Student: The target is an Mrr domain-containing protein of the type IV restriction endonuclease family, from Campylobacterota, and the binder is a 91-residue minibinder.

The target sequence, possibly one domain of the protein, is: MKEIVDFVQEKKLVFKSFRPIEIKSLGSRKKIDIYLAVDLKKYYACIIHIKKKSKILTKEALELMVLHEKLELLNDSKIKKKYIYIQAPLCSKAKALMQENKWMVWHQPILSN

The starting binder is: NKVFSAEEKAERPPLIAILRGLISIAYELTKELEPYFETDDNIRDTVTFFKALVSNILEKMDSSGPEVLRRMISMAKDIIGVFKDFIKETQ

Predicted structure:
Amino acid sequence: MKEIVDFVQEKKLVFKSFRPIEIKSLGSRKKIDIYLAVDLKKYYACIIHIKKKSKILTKEALELMVLHEKLELLNDSKIKKKYIYIQAPLCSKAKALMQENKWMVWHQPILSN
Amino acid sequence: NKVFSAEEKAERPPLIAILRGLISIAYELTKELEPYFETDDNIRDTVTFFKALVSNILEKMDSSGPEVLRRMISMAKDIIGVFKDFIKETQ
Repeated sequence: MKEIVDFVQEKKLVFKSFRPIEIKSLGSRKKIDIYLAVDLKKYYACIIHIKKKSKILTKEALELMVLHEKLELLNDSKIKKKYIYIQAPLCSKAKALMQENKWMVWHQPILSN
Repeated sequence: NKVFSAEEKAERPPLIAILRGLISIAYELTKELEPYFETDDNIRDTVTFFKALVSNILEKMDSSGPEVLRRMISMAKDIIGVFKDFIKETQ
């Protein structure tokens, strides 16, 4: 909770609705946090927060982006805004892939500031 | 580093006063919305999250410079708007 709160505060994101989604309801066992939100302009947003030690490669980036598609199916609506907060080592190719697919990527290594 | 310039020291008190007032309003609105937590999952989840955000703002404001304080004020105003919209829905 605190780390996603810090992210939202840093990006100045305020939502009309902000709900955690059980990852199991998307058919996944990944240890990540996923949220469905509605922004002040009434667009749906998908927010993913991942914190781990292992490096995120292109295969995992694709798997994370599939969760957005599954969330659209669960919610029966288009989710235009896509945000991901990554506290893990991140391959530059994986980052570029997500950005090409319109994800807003915030990458903060786990190292103490 | 919590050292502020003379200009920052002069700018901070009125911003902090505004922010404290907004935080107080936000907390009062959460009290009005808490009765709906059992029957409205959207109100419960959204208010719970933004109550945590307001608490984080309160925790960090004494170590924040004027630019950050103005950003916090903007966010607090938006949060209050969201809470007021929820209250209007429960009329």

Where do they meet?

Tutor: The binder's second and third helices lie against the target's N-terminal helix, the following loop, and a strand running from Lys16 to Pro20, with the target's Leu40 alongside. The structures here are modeled, and every effect on binding is a prediction, not a measurement.

Student: The start is our running best. In the binder's third helix, Val82 rests against the target's Lys16. Would V82I be expected to strengthen the grip?

Tutor: No, the predicted grip weakens. The variant has no reliable bound structure, so its contacts are unknown, but there may be little room for isoleucine's extra carbon.

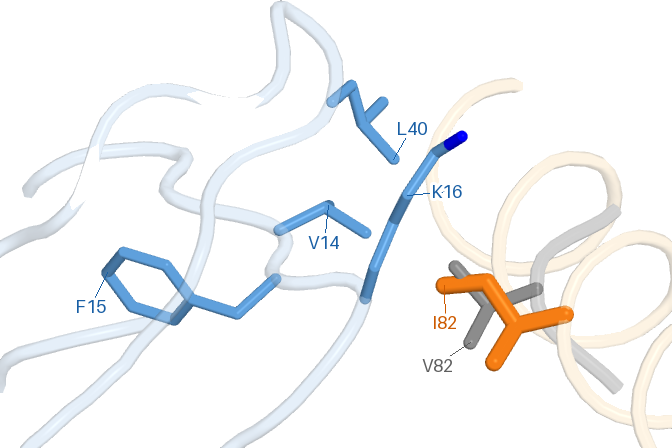
V82I is shown with the old side chain in gray, the new one in orange, and target residues Val14, Phe15, Lys16 and Leu40 in blue. Only one of the repeated predictions is pictured each time, with dashes for its possible hydrogen bonds; the text goes by what most predictions agree on, which may be fewer bonds.

Student: Asn42, in the binder's second helix, hydrogen-bonds to the target's Ser17. Would N42W be predicted to bind better or worse than the running best?

Tutor: Worse, and its placement on the target becomes uncertain. A bulky indole probably cannot reproduce the small amide's hydrogen bond.

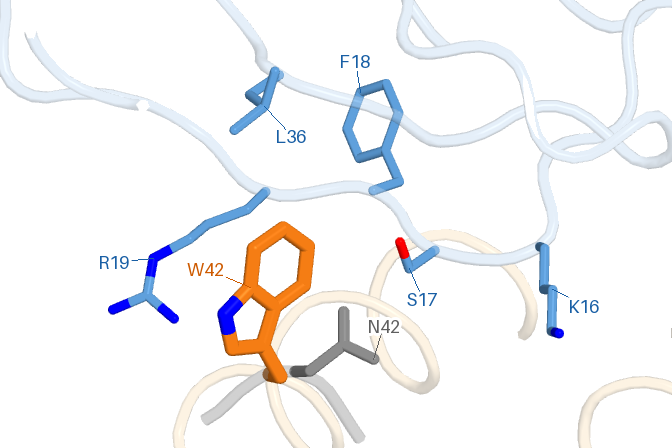
N42W is shown with target residues Lys16, Ser17, Phe18, Arg19 and Leu36.

Student: On the same helix, Asp45 lies against the target's Arg19 and Pro20, forming a salt bridge with the arginine. How is predicted binding affected by D45E?

Tutor: Negatively, with no dependable model of the complex. Glutamate keeps the charge but is longer, which suggests that the carboxylate's exact position matters.

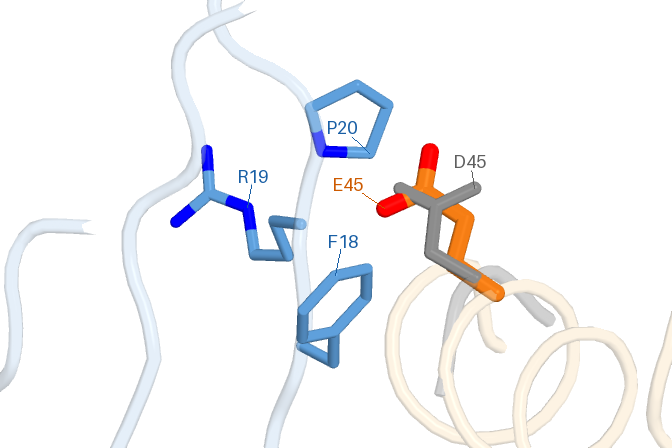
D45E is shown with target residues Phe18, Arg19 and Pro20.

Student: Back at the binder's Val82, beside the target's Lys16, is V82L a stronger predicted binder than the running best?

Tutor: No, weaker, and it finds no convincing fit. Leucine is hydrophobic like isoleucine but branches differently, so their shared extra bulk is the likelier problem.

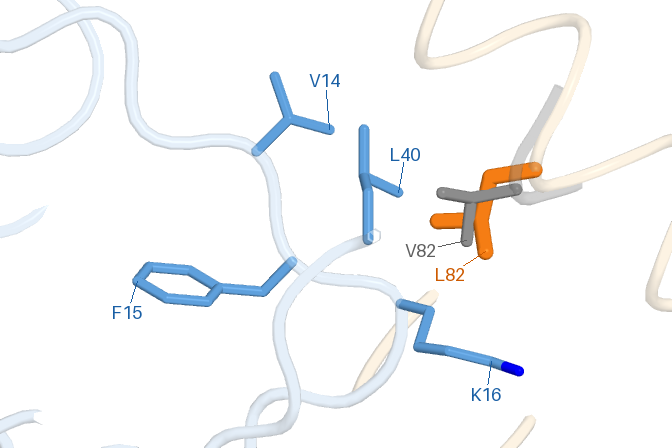
V82L is shown with target residues Val14, Phe15, Lys16 and Leu40.

Student: Asp41, in the binder's second helix, only grazes the target's Arg19. Imagine changing the running best by D41Q alone. How would its computed affinity compare?

Tutor: It comes out lower, with the binding geometry unresolved. Even a marginal contact may matter when it keeps a negative charge near an arginine, and glutamine is neutral.

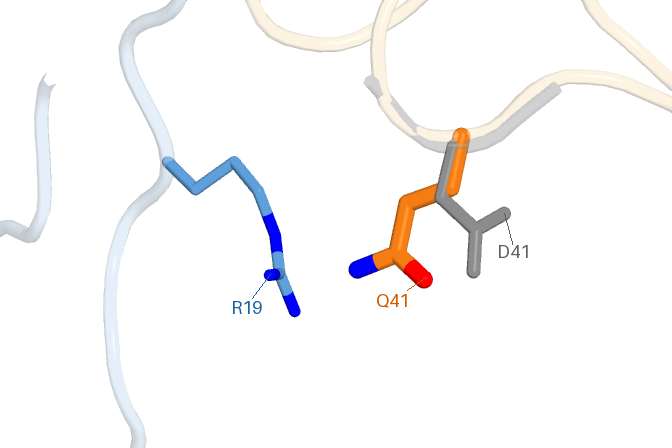
D41Q is shown with the target's Arg19.

Student: Further along that helix, Leu53 sits against the target's Val5 and Gln9. Would L53E tighten the modeled grip?

Tutor: No, it loosens it, and no trustworthy complex emerges. Burying a carboxylate against valine would cost it its surrounding water without supplying a countercharge.

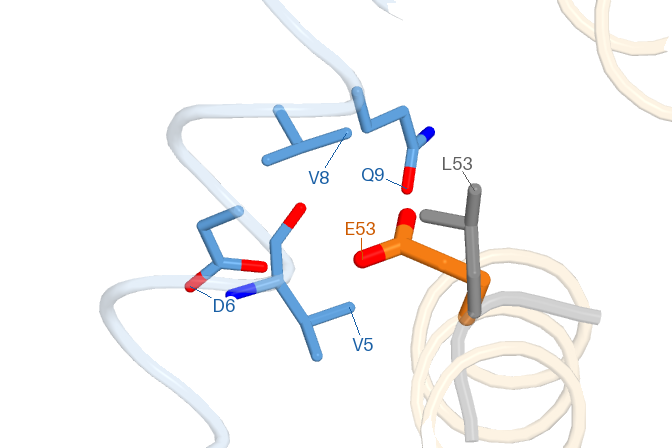
L53E, laid onto the earlier design's pose, is shown with target residues Val5, Asp6, Val8 and Gln9.

Student: Met75, in the binder's third helix, touches the target's Gln9, Lys12 and Val14. Should we expect M75W to bind better or worse?

Tutor: Worse, by prediction, with no clear docking arrangement. Flexible methionine can follow the surface where the target's helix becomes a loop, while a large rigid ring probably cannot.

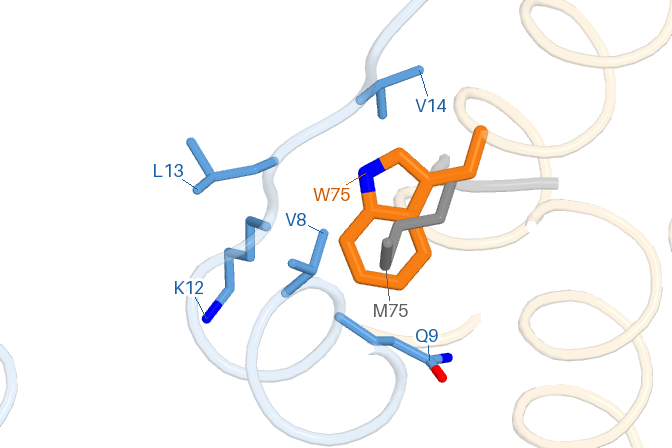
M75W is shown with target residues Val8, Gln9, Lys12, Leu13 and Val14.

Student: How is modeled binding affected by V82Q, which puts a polar side chain where the binder's valine meets the target's Lys16?

Tutor: Negatively, and the bound arrangement is uncertain. Glutamine, leucine and isoleucine are all larger than valine, so this position seems to need something compact.

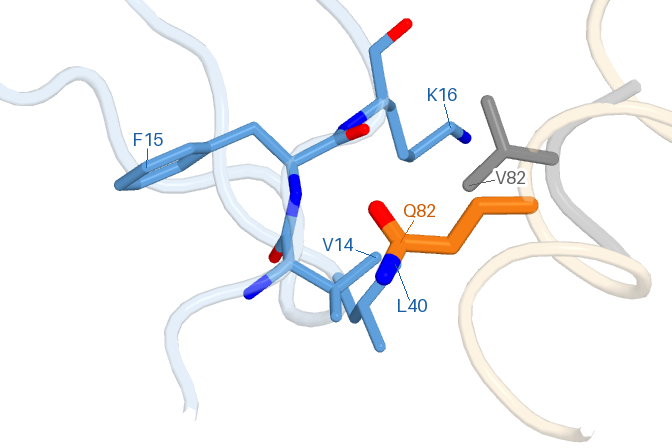
V82Q, laid onto the earlier design's pose, is shown with target residues Val14, Phe15, Lys16 and Leu40.

Student: D45P replaces the binder's aspartate against the target's Arg19 and Pro20. Is that variant predicted to be stronger?

Tutor: No, weaker, and it cannot be placed reliably. Proline cannot form the salt bridge, and with no backbone amide hydrogen it may also disturb the helix.

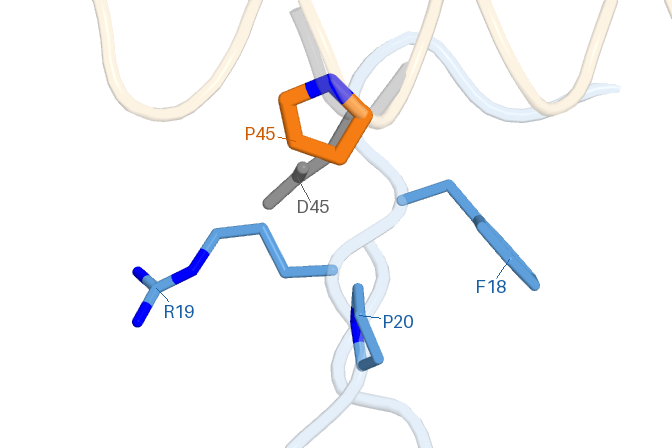
D45P is shown with target residues Phe18, Arg19 and Pro20.

Student: Val68, in the binder's third helix, has no lasting contact with the target. With V68R as the only mutation, how would predicted affinity compare?

Tutor: It is roughly unchanged, so valine stays. The arginine does form a salt bridge with the target's Glu10, but an exposed pair may barely repay the cost of immobilizing a long side chain.

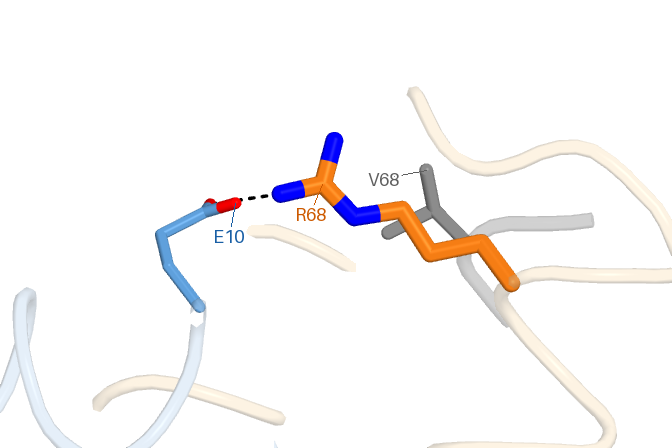
V68R is shown with the target's Glu10.

Student: Thr46, in the binder's second helix, touches the target's Ser17 and hydrogen-bonds to the backbone of its Phe18. Would T46A strengthen the predicted grip?

Tutor: No, it weakens it, leaving the complex poorly defined. Alanine has no hydroxyl, so an anchor to the target's strand is presumably lost.

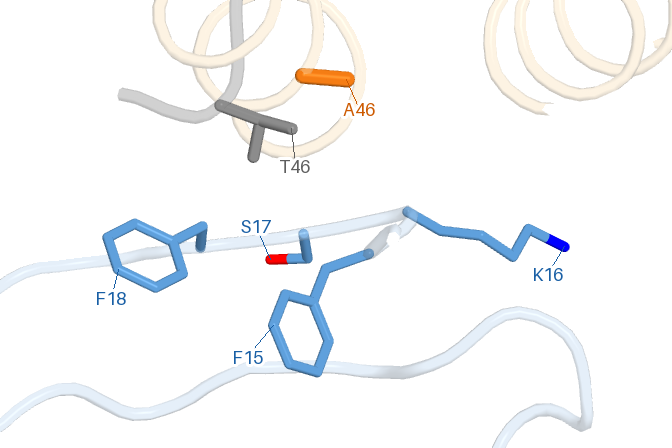
T46A is shown with target residues Phe15, Lys16, Ser17 and Phe18.

Student: Returning to the binder's Leu53, against the target's Val5 and Gln9, would L53M bind better or worse in the models?

Tutor: Neither; it is about the same, and leucine stays. Methionine keeps those contacts and adds the target's Val8, while the binder's Ile79 loses touch with the target's Val14. Set beside L53E, this suggests that hydrophobic character matters more here than exact shape.

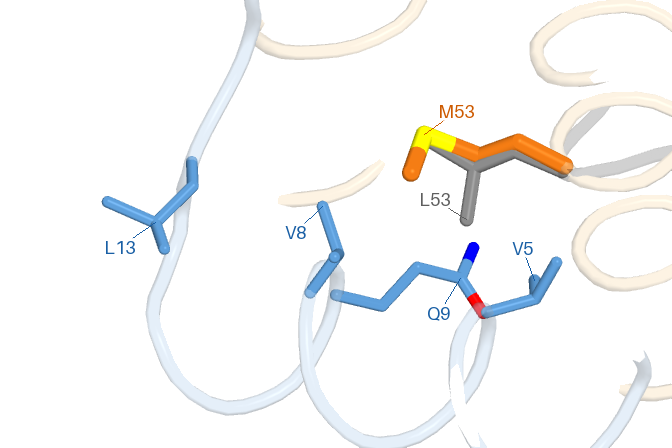
L53M is shown with target residues Val5, Val8, Gln9 and Leu13.

Student: How is computed binding affected by T46Y, replacing the binder's threonine that meets the target's Ser17 and Phe18 backbone?

Tutor: It isn't, really, so threonine stays. Tyrosine hydrogen-bonds to the target's Phe15 backbone and lies along Phe15, Lys16 and Ser17. However, the binder's Phe50 loses contact with the target's Val14 and Phe15, and the binder's Asn56 loses its bond to the target's Gln9. Unlike alanine, tyrosine keeps a backbone anchor, and its gains and losses may cancel.

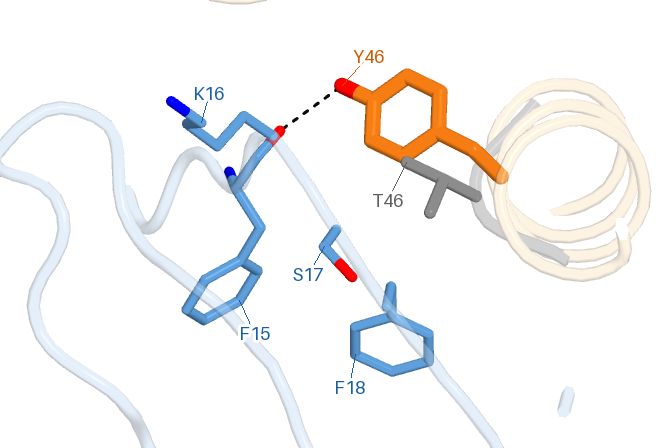
T46Y is shown with target residues Phe15, Lys16, Ser17 and Phe18.

Student: D45H puts a ring where the binder's aspartate meets the target's Arg19 and Pro20. Is it a stronger predicted binder?

Tutor: No, weaker, with no well-defined bound structure. Since glutamate and proline also fall short, the position appears to need both negative charge and short reach.

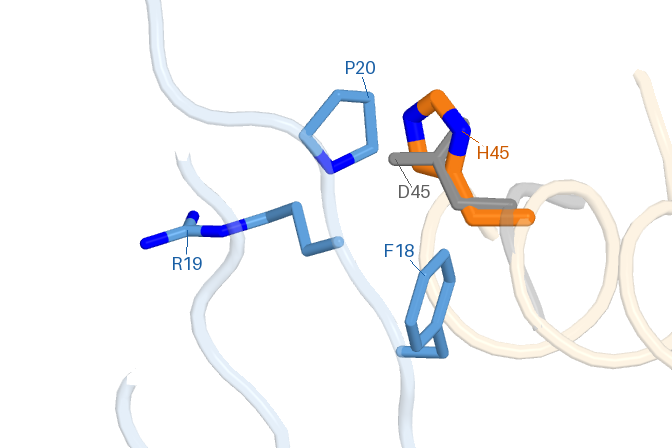
D45H is shown with target residues Phe18, Arg19 and Pro20.

Student: Arg71, in the binder's third helix, touches the target's Lys12, which is also positive. Imagine the running best, still the start, with only R71D. How would its modeled affinity compare?

Tutor: It is far higher, and this becomes the running best. Asp71 still touches the lysine and now forms a salt bridge with it. Turning repulsion into attraction probably explains why this step gains so much, whereas V68R only adds a pair.

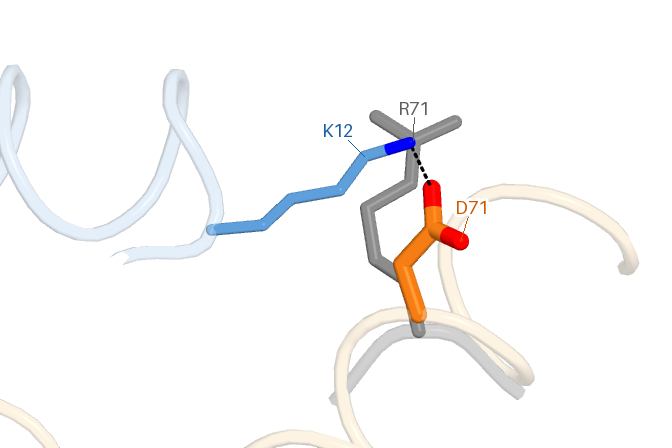
R71D is shown with the target's Lys12.

Student: On the same binder helix, Asp78 contacts the target's Val14 and Leu40. Would adding D78E strengthen the predicted grip?

Tutor: Yes, it does, and it is carried forward with R71D. Glu78 touches the same residues, and the binder's Leu53 gains contact with the target's Val8. The extra methylene may fit the nonpolar patch better, though the contacts don't settle the reason.

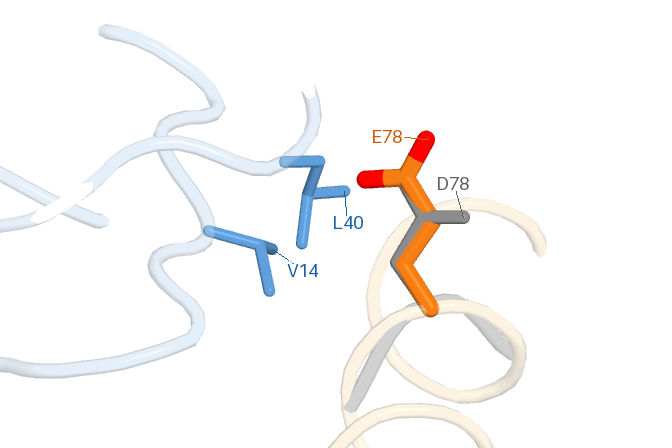
D78E is shown with target residues Val14 and Leu40.

Student: Phe50, in the binder's second helix, rests on the target's Val14 and Phe15. Would F50N be expected to bind better or worse than this running best?

Tutor: Far better, by prediction, so it joins R71D and D78E. Asn50 hydrogen-bonds to the target's Phe15 backbone. Meanwhile the binder's Asp41 loses a salt bridge to the target's Arg19, and the binder's Phe49 and Leu53 lose contact with the target's Ile4 and Val8, respectively. Giving that backbone a polar partner plausibly outweighs those losses.

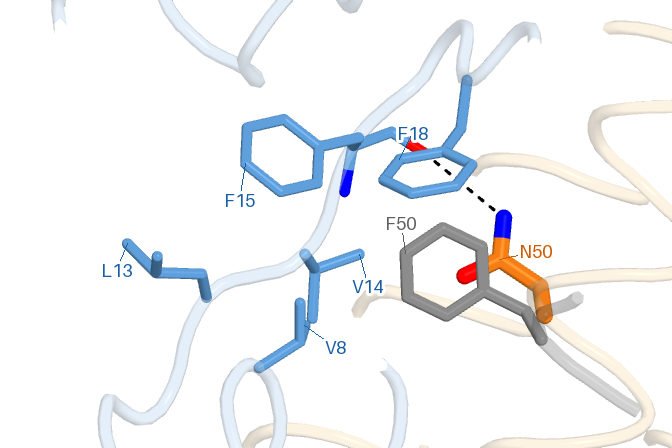
F50N is shown with target residues Val8, Leu13, Val14, Phe15 and Phe18.

Student: Ile57, in the binder's second helix, just brushes the target's Gln9. Is I57M predicted to be stronger than the new running best?

Tutor: No, equivalent, and it isn't kept. Methionine also only skims Gln9, so the position seems peripheral. The binder's Asp45 loses its packing and salt bridge with the target's Arg19, and the contacts don't explain why that carries no evident cost.

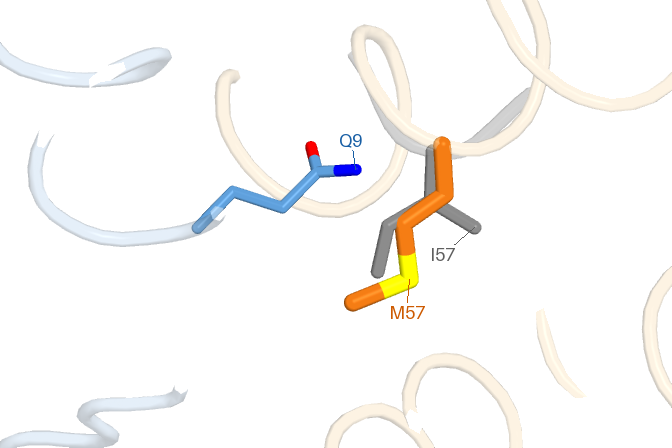
I57M is shown with the target's Gln9.

Student: Next door, the binder's Asn56 hydrogen-bonds to the target's Lys2, Asp6 and Gln9 and touches its Val5. With only N56S changed, how would expected affinity compare?

Tutor: It is comparable, so asparagine stays. Serine keeps the bond to Asp6 and rests against Gln9. The binder's Ala52 and Leu53 gain contact with the target's Val5 and Val8, respectively, while the binder's Glu59 comes near the target's like-charged Asp6. Closer packing may offset the lost hydrogen bonds.

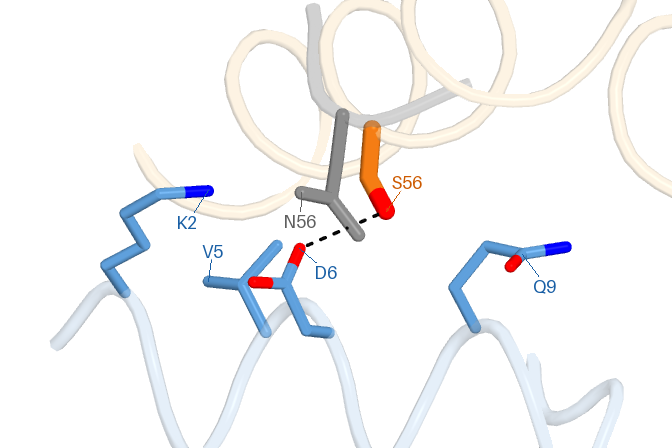
N56S is shown with target residues Lys2, Val5, Asp6 and Gln9.

Student: Which design is best overall?

Tutor: The F50N/R71D/D78E variant, which is predicted to bind far better than the start and has a confidently modeled interface.

Its sequence is: NKVFSAEEKAERPPLIAILRGLISIAYELTKELEPYFETDDNIRDTVTFNKALVSNILEKMDSSGPEVLRDMISMAKEIIGVFKDFIKETQ

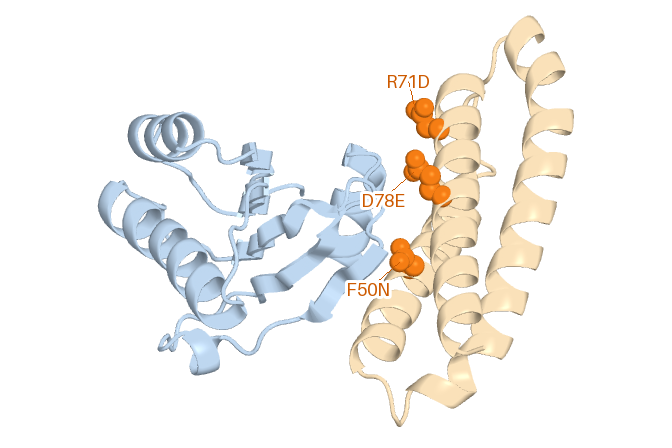
The whole final complex is shown with the target in pale blue, the binder in pale orange, and the F50N/R71D/D78E side chains as orange spheres.

Student: So what does this target want from a binder?

Tutor: Along the target's strand and the loop before it, the predictions favor well-placed polar groups. The binder's Thr46 and Asn50 bond to the target's backbone at Phe18 and Phe15, while the binder's Asn42 and Asp45 pair with the target's Ser17 and Arg19.

Against the target's helix, they favor leucine or methionine at binder position 53. The modeled interface also has the binder's Phe49 in that hydrophobic patch, and its Glu59 and Lys60 paired with the target's Lys2 and Asp6, though no step tests those residues. On the binder's third helix, the predictions favor aspartate at 71 facing the target's Lys12, flexible methionine at 75, glutamate at 78 and compact valine at 82.

They argue against extra bulk at binder positions 42, 75 and 82, a carboxylate at 53, a positive charge at 71, replacing the aspartates at 41 and 45, and leaving position 46 unable to hydrogen-bond to the target's backbone.